The target was a PIN domain-containing protein from Coriobacteriales, or possibly one domain of it: MPQPSRVLLDTNVWLDAFDGARPRSRAANELIDACVRKGIELLYAVGTAKDVYYLVSASLKRQARAAGETLSEGQARAASAYAAACVANMDEIATAVGADSSDVWLARKYQRIHEDFEDCLVLAAARRAKVDFLVTSDDALLRHAPVAALSVDDFLALVGE

The starting binder was a nanobody: EVQLVESGGGLVQPGGSLRLSCAASGRTFSRYTMAWFRQAPGQEREFVAGIDRSGDETLYADSVRGRFTNSRDNSKNTLYLQMNSLRAEDTAVYYCAATRVDSWAAVDEPLAYHYWGQGTLVTVSS

Structure prediction before any mutation:
Amino acid sequence: MPQPSRVLLDTNVWLDAFDGARPRSRAANELIDACVRKGIELLYAVGTAKDVYYLVSASLKRQARAAGETLSEGQARAASAYAAACVANMDEIATAVGADSSDVWLARKYQRIHEDFEDCLVLAAARRAKVDFLVTSDDALLRHAPVAALSVDDFLALVGE
Amino acid sequence: EVQLVESGGGLVQPGGSLRLSCAASGRTFSRYTMAWFRQAPGQEREFVAGIDRSGDETLYADSVRGRFTNSRDNSKNTLYLQMNSLRAEDTAVYYCAATRVDSWAAVDEPLAYHYWGQGTLVTVSS
């Protein structure tokens, strides 16, 4: 099988990459670093950048609250700054796939087979960009996605990592 | 695969010095922000020192400022921690850590680091 040239990572793979407390964080980063090293184009649905920003920030704020009873202004600013740096890293190493009303229409159609609308927007992006693979840890997408889908570990095995 | 291997730990008397090294495998060492963390038995992992991709800027925990020097040699893929004026409270396992994300705001946050070494033990005792 030839080496893939274009791969789209779903939102949770990016979240795994940017949050070291998540159990798949090392594997997600090994995948990203391998793609950069091998010249495999990394893609993301444009909306994923918004999700990364807010969810990474929320994760840091949640951890700060667990260490104490309240969140300081300094802790809130640090969480936002880190989330912004994560999005900046995505811009440095990957390409956003844009969307218009046809992607929203297609995502609504995909909801008939996969209920999560945000995942369906990711599927629409994967189709628009004609990716070789979608990388996801979602079992339903791995079984039933209308695009070729691999787990992080299966993608790493495919490219000889 | 990125691997980080610490070395240079050992037993030293109070007031003594040690130099820790962290050897990194892989071609992208210069793209990583790096840090040292430490963990004493029964304690949470604690930030010690951070250094940016080029080695031009460093940040230190208050407890080590003025005594420890963090540096890197990107041509050798190696991070260093020179520890002087060592005290009993410096006793811990020292870890190096690496992240691709260039964020000075989170340099002291363990969750910001994706790659970790196995640790090297430093014991400061009479």
């Amino acid at each position: 099988m030839p080496q893939p040239s274009r791969v789209l990572l779903d939102t949770n793979v990016w979240l795994d990459a940017f949050d070291g407390a998540r159990p798949r964080s090392r594997a997600a980063n090994e995948l990203i670093d391998a793609c950069v090293r091998k010249g495999i184009e990394l893609l993301y649905a444009v909306g994923t950048a918004k999700d990364v920003y807010y969810l990474v920030s929320a994760s840091l704020k949640r951890q700060a609250r667990a260490a104490g009873e309240t969140l300081s202004e300094g802790q809130a600013r640090a969480a936002s700054a880190y989330a912004a740096a994560c999005v900046a890293n995505m811009d440095e190493i990957a390409t956003a796939v844009g969307a218009d009303s046809s992607d929203v229409w297609l995502a609504r159609k995909y909801q008939r087979i996969h209920e999560d609308f945000e995942d369906c927007l990711v599927l629409a992006a994967a189709r628009r960009a004609k990716v070789d693979f979608l990388v996801t840890s979602d079992d339903a997408l791995l079984r039933h996605a209308p695009v070729a889908a691999l787990s992080v570990d299966d993608f790493l095995a495919l490219v000889g990592e | 695969e990125v691997q980080l291997v610490e070395s240079g730990g050992g037993l030293v008397q109070p007031g003594g010095s040690l130099r820790l090294s962290c050897a990194a495998s892989g071609r992208t060492f210069s793209r990583y922000t790096m840090a040292w963390f430490r963990q004493a038995p029964g304690q949470e992992r604690e930030f010690v020192a951070g250094i940016d991709r080029s080695g031009d800027e460093t940040l230190y925990a208050d407890s080590v400022r003025g005594r420890f020097t963090n540096s890197r040699d990107n041509s050798k893929n190696t991070l260093y921690l020179q520890m002087n004026s060592l005290r009993a409270e410096d006793t811990a396992v020292y870890y190096c850590a690496a992240t691709r994300v260039d964020s000075w705001a989170a340099v002291d946050e363990p969750l910001a680091y994706h790659y970790w070494g196995q640790g090297t033990l430093v014991t400061v005792s009479s």

The site was mostly helical. It combined nonpolar target residues (F18, I32, A78, A81, Y82, A85), polar and charged ones (R26, N29, D33, R37, N89, E92) and a loop at D19 to A21. The nanobody met it mainly through CDR3.

All structures and effects on binding described here were computed, not measured in a laboratory. Numbering runs sequentially along each chain rather than by an antibody scheme. Each variant was built on and compared with the incumbent, the best design so far. Changes always refer to the binder.

## Variant 1

A105I, in CDR3, came out behind in the prediction. Alanine had rested against target A78, and isoleucine reached target A81 as well. The added contact did not explain the setback, and the starting design remained the incumbent.

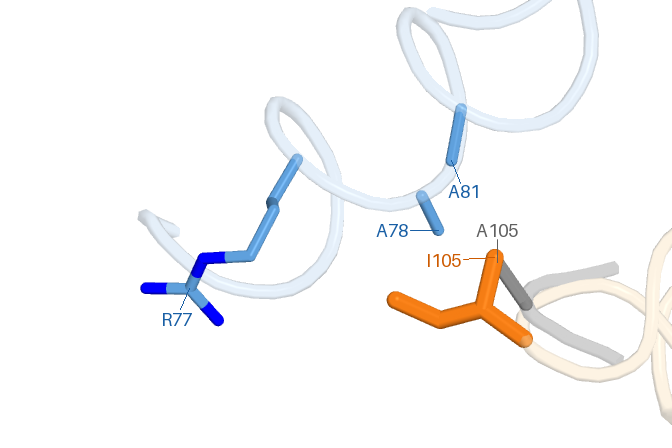
A105I is shown near target R77, A78 and A81, with the old side chain gray, the new one orange and the target's residues blue. Throughout, dashed lines are the polar contacts of just the one model drawn; the text follows the consensus of the predictions, so the two can differ.

## Variant 2

R27D and Y32R in CDR1, with D102S in CDR3, were strongly disfavored by the calculation, which could not place the binder reliably. Of the original residues, only Y32 had made a firm contact, a hydrogen bond to target D33. Its loss may have mattered, but no single change could be blamed.

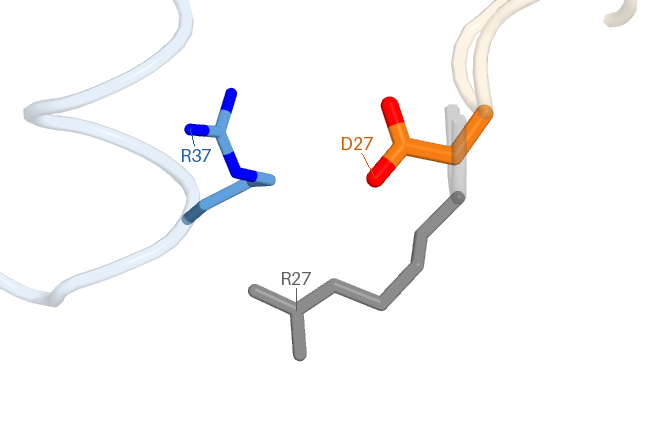
R27D is shown beside target R37.

## Variant 3

With Y32F, E109H and L111D, the modelled interface improved, and this variant became the incumbent. F32 lacked the hydroxyl that had bonded to target D33, and H109 in CDR3 only grazed target L60. Nearby, D111 kept the backbone hydrogen bond to target G20 but traded leucine's packing on L60 and Q63 for the loop residues G20 and A21. That fit may have helped, despite the like charge of target D19, though the credit could not be divided.

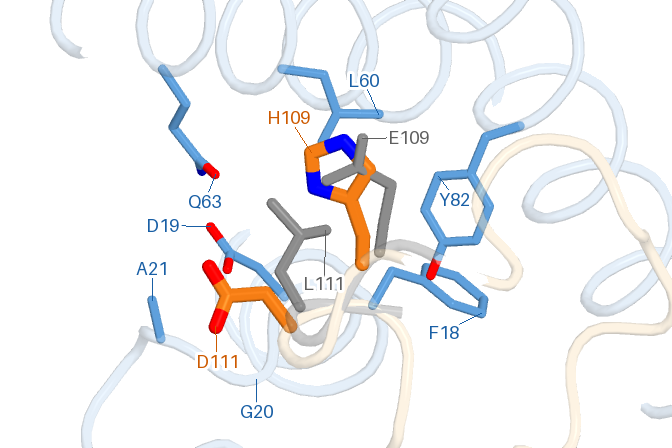
L111D and E109H are shown with target D19, G20, A21, L60 and Q63.

## Variant 4

R100E, V101I and H114G, all in CDR3, made binding far less likely, by the model, and left no dependable pose. R100 had formed a salt bridge with target D33, hydrogen-bonded to N29 and N89, and packed on I32 and I93. Glutamate would put a negative charge near D33, a plausible cause. However, V101's nonpolar contacts and H114's bond to the target A17 backbone were also at stake.

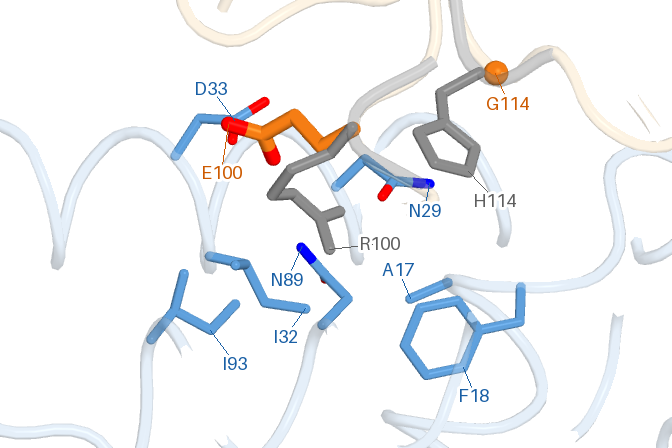
R100E and H114G are laid onto the earlier pose, near target A17, N29, D33 and N89.

## Variant 5

R31K, F32D and D111N left the prediction about level, so the incumbent stayed. In CDR1, K31 lost arginine's salt bridge to target E92, and D32 made no lasting contact. N111 removed the like charge near target D19 and hydrogen-bonded to Q63, while binder R27 gained a salt bridge to target D33. Gains and losses may have cancelled.

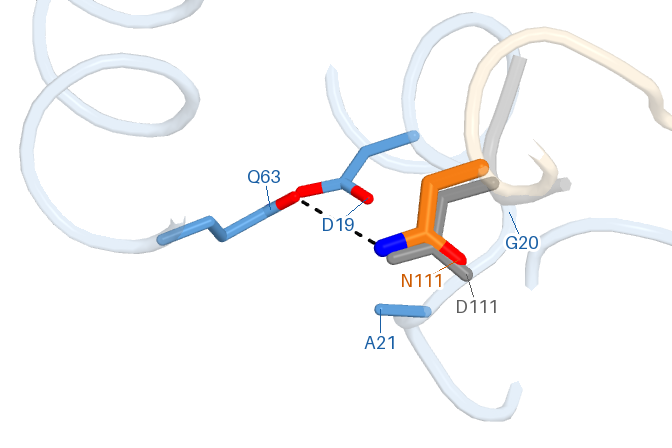
D111N is shown with target D19, G20, A21 and Q63.

## Variant 6

R31Y, R100I and Y115S were expected to hurt severely, and no credible complex emerged. They removed the arginines paired with target E92 and D33, along with a CDR3 tyrosine that had lain along target R26, N29, E30 and D33. Isoleucine could not supply arginine's polar bonds, nor serine the ring's broad packing.

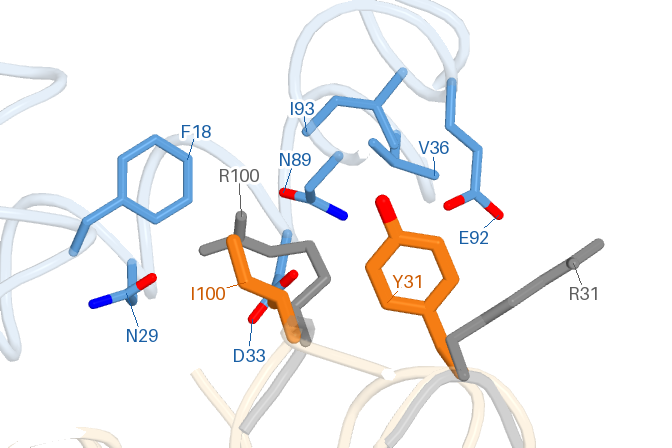
R100I and R31Y are laid onto the earlier pose, near target N29, D33, N89 and E92.

## Variant 7

F32L alone was disfavored by the calculation. Phenylalanine had only brushed target D33, and leucine made no stable contact. Binder V2 also lost its backbone hydrogen bond to target R26, and R27 left target R37. The ring may have helped position its neighbors, although variant 5 had tolerated aspartate here alongside other changes.

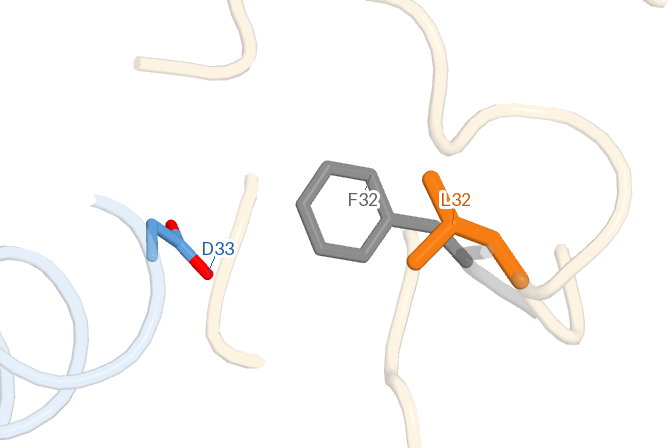
F32L is shown beside target D33.

## Variant 8

A105I, now made on the newer incumbent, came out far behind in the prediction. Alanine had nestled against target A78, A81 and Y82, whereas isoleucine touched only A78. A bulky, branched side chain probably could not sit as close to this helix.

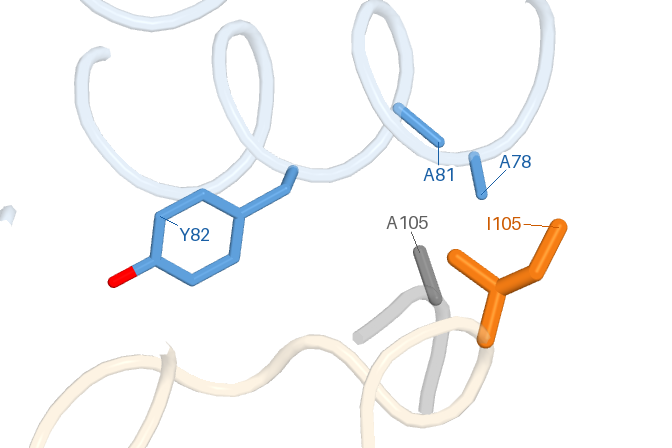
A105I is shown with target A78, A81 and Y82.

## Variant 9

The modelled interface deteriorated with D102R, S103A and D111L. R102 gained a salt bridge to target E92, and A103 packed on target Y82. L111 met target D19 and L60 but gave up packing on G20 and A21, while binder A105 lost target A78. Attractive new contacts evidently did not guarantee a better overall fit.

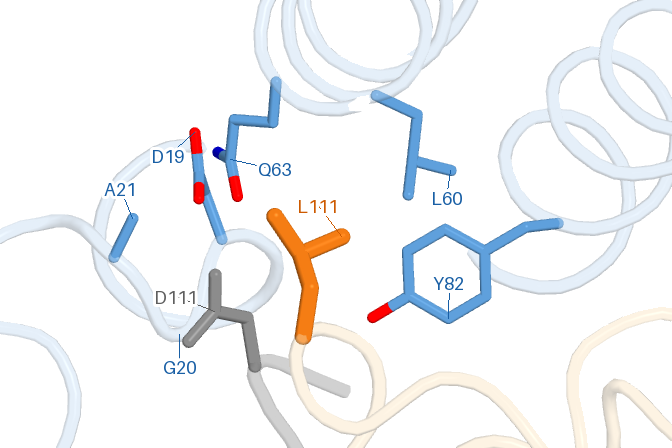
D111L is shown with target D19, G20, A21 and L60.

## Variant 10

R100Y, A105V and D111Y were expected to hurt. Y100 hydrogen-bonded to target D33 but lost the salt bridge and the contacts with N29, I32 and I93. V105 retained only target A81, and Y111 left the loop for target L60, Y82 and the A79 backbone. Any of these shifts could have contributed.

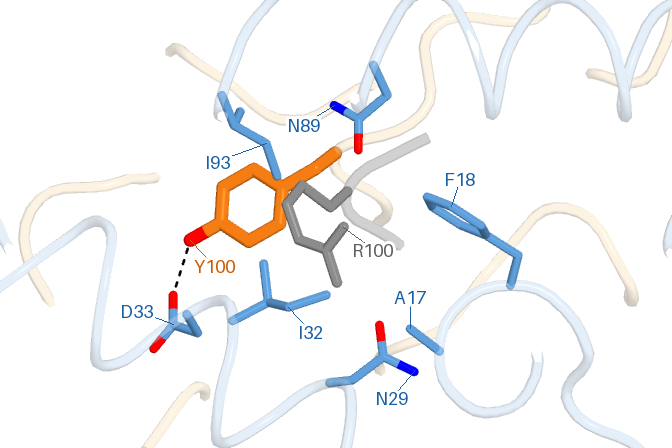
R100Y is shown with target N29, I32, D33, N89 and I93.

## Variant 11

R100A, A105L and Y115Q fell far behind in the prediction, with no trustworthy pose. Both R100 and Y115 had gripped target N29 and D33, so replacing them together probably dismantled that network. Leucine also added bulk where alanine had fitted closely.

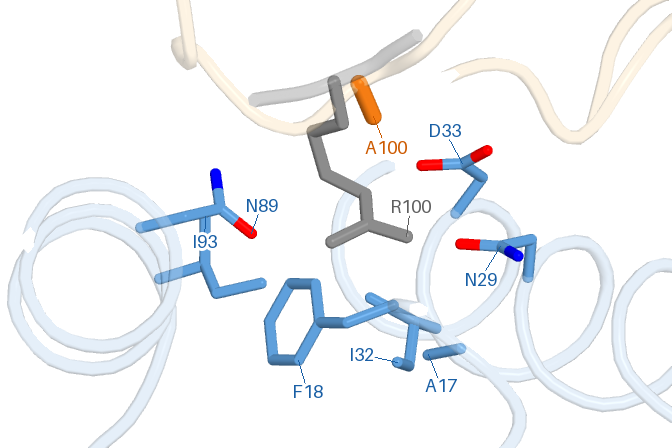
R100A is laid onto the earlier pose, near target N29, I32, D33 and N89.

## Variant 12

With R31N, R100H and H114S, the binder was much less likely to bind, by the model, and its placement was uncertain. The salt bridges to target E92 and D33 were probably lost, since neither replacement is normally charged. Serine also offered less surface than H114 had presented to target F18 and N29.

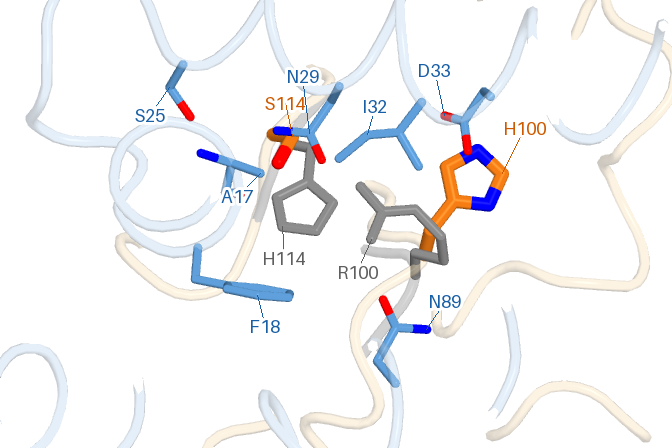
R100H and H114S are laid onto the earlier pose, near target A17, F18, N29 and D33.

## Variant 13

The calculation disfavored T28L, A105G and D111T. L28 in CDR1 gained packing on target D33, but G105 barely reached target A78, and T111 kept only the backbone bond to target G20. The lost CDR3 packing may have outweighed the gain.

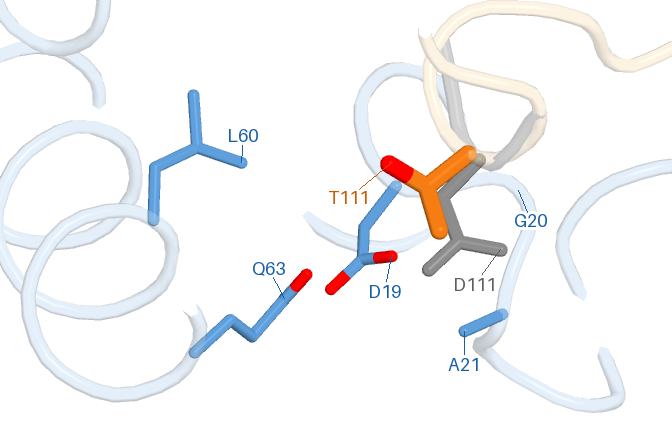
D111T is shown with target D19, G20 and A21.

## Variant 14

R27Y, F32Y and V101I came out ahead in the prediction and were carried forward as the new incumbent. Y27 packed on target D33, replacing an arginine that had sat near the like charge of target R37, and binder G26 gained a backbone hydrogen bond to R37. Y32 restored the hydrogen bond to D33. I101 kept valine's packing on target F18, Y82, A85 and C86 and extended to N89. Together these apparently outweighed the loss of binder R100's salt bridge.

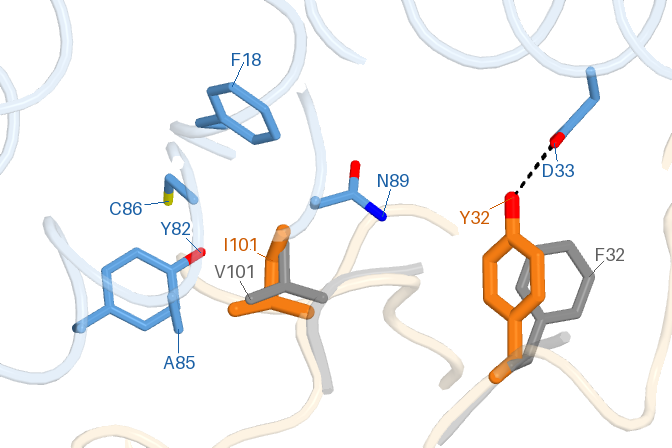
V101I and F32Y are shown with target F18, D33, Y82, A85, C86 and N89.

## Variant 15

H114V was favored by the calculation and became the incumbent. Valine gave up histidine's hydrogen bond to the target A17 backbone but still packed on target N29. Binder R100 regained its salt bridge to target D33 and packed on F18, while losing I93. The smaller side chain may have let its neighbors settle better.

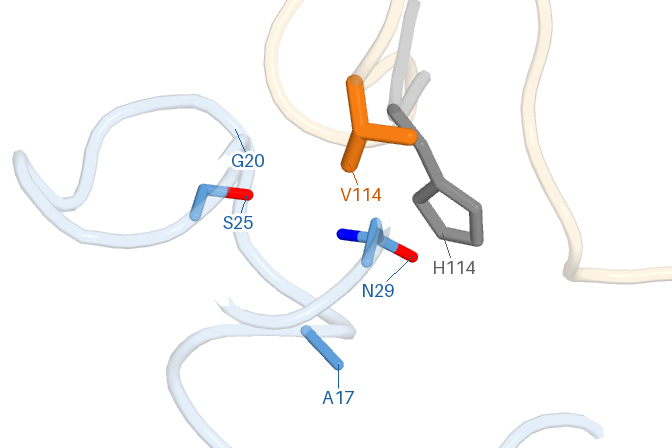
H114V is shown with target A17, G20, S25 and N29.

## Variant 16

W104S made little difference to the prediction and was not adopted. Neither side chain held a contact with the target, which probably explained why so large a change in CDR3 was tolerated.

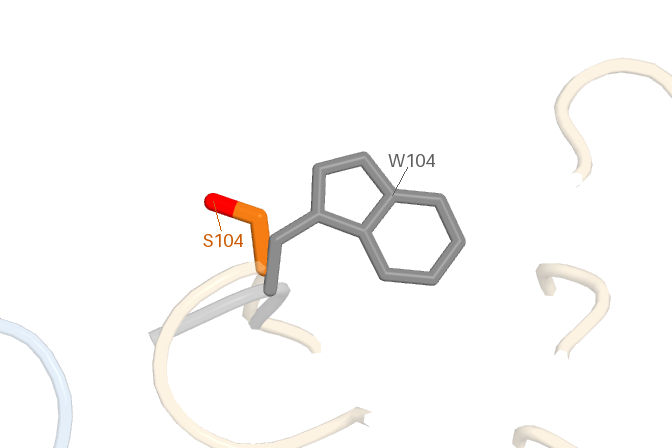
W104S is shown with no target residue close enough to be drawn.

## Variant 17

T33S, in CDR1, was essentially neutral in the calculation, and the incumbent stood. Neither threonine nor serine engaged the target. Binder R100 lost its salt bridge, suggesting that this bond alone did not decide the outcome.

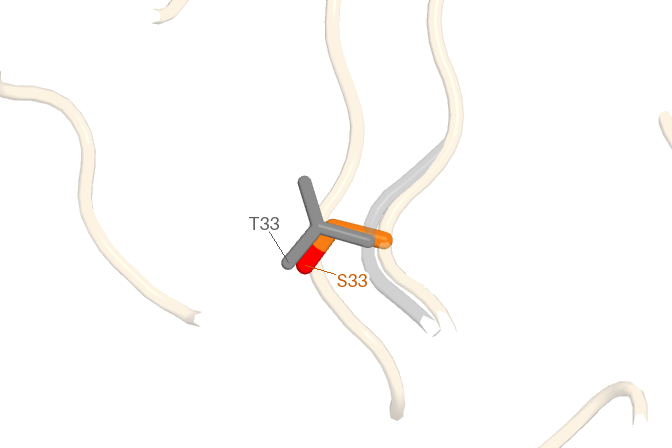
T33S is shown with no target residue close enough to be drawn.

## Variant 18

With D102P, the modelled interface deteriorated. Both residues only skimmed target A85, while binder R100 exchanged target F18 for I93. The contacts offered little explanation, though proline may have constrained the CDR3 backbone unfavorably.

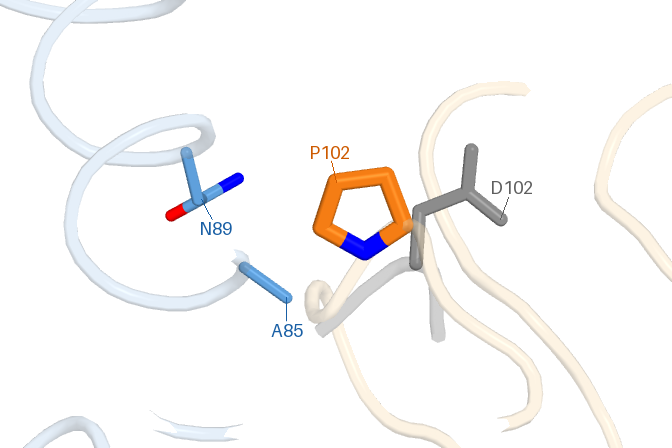
D102P is shown with target A85 and N89.

## What the target wanted

The best design was variant 15: EVQLVESGGGLVQPGGSLRLSCAASGYTFSRYTMAWFRQAPGQEREFVAGIDRSGDETLYADSVRGRFTNSRDNSKNTLYLQMNSLRAEDTAVYYCAATRIDSWAAVDHPDAYVYWGQGTLVTVSS

It carried R27Y, V101I, E109H, L111D and H114V, with Y32 restored. It came out far ahead of the start in the prediction, and its interface was modelled with confidence.

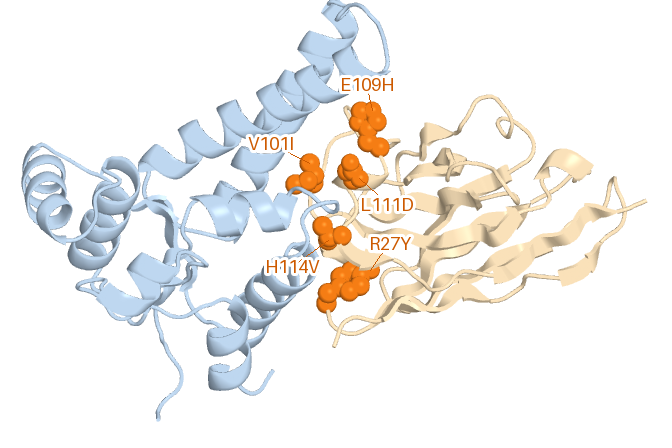
The final complex is shown with the target pale blue, the binder pale orange and the side chains that differ from the start as orange spheres.

The predictions favored surrounding target D33 with binder R100 and tyrosines at 27, 32 and 115, with R100 and Y115 also holding target N29. Every variant replacing R100 or Y115 fell behind, though always with other changes present. Binder R31 and R53 supplied positive charge for target E92.

The nonpolar face suited a branched hydrophobic residue at binder 101, against target F18, Y82, A85 and C86. Alanines at binder 105, 106 and 112 lay close against target Y82. Binder 111 bonded to target G20 through its backbone, and aspartate or asparagine appeared to fit there. Valine was preferred to histidine at 114, while positions 33 and 104 tolerated serine.

The calculations argued against bulk at binder 105, leucine at 32, proline at 102 and replacing R100. They also warned against judging a change by its new contacts alone, since gains at one position often came with losses elsewhere.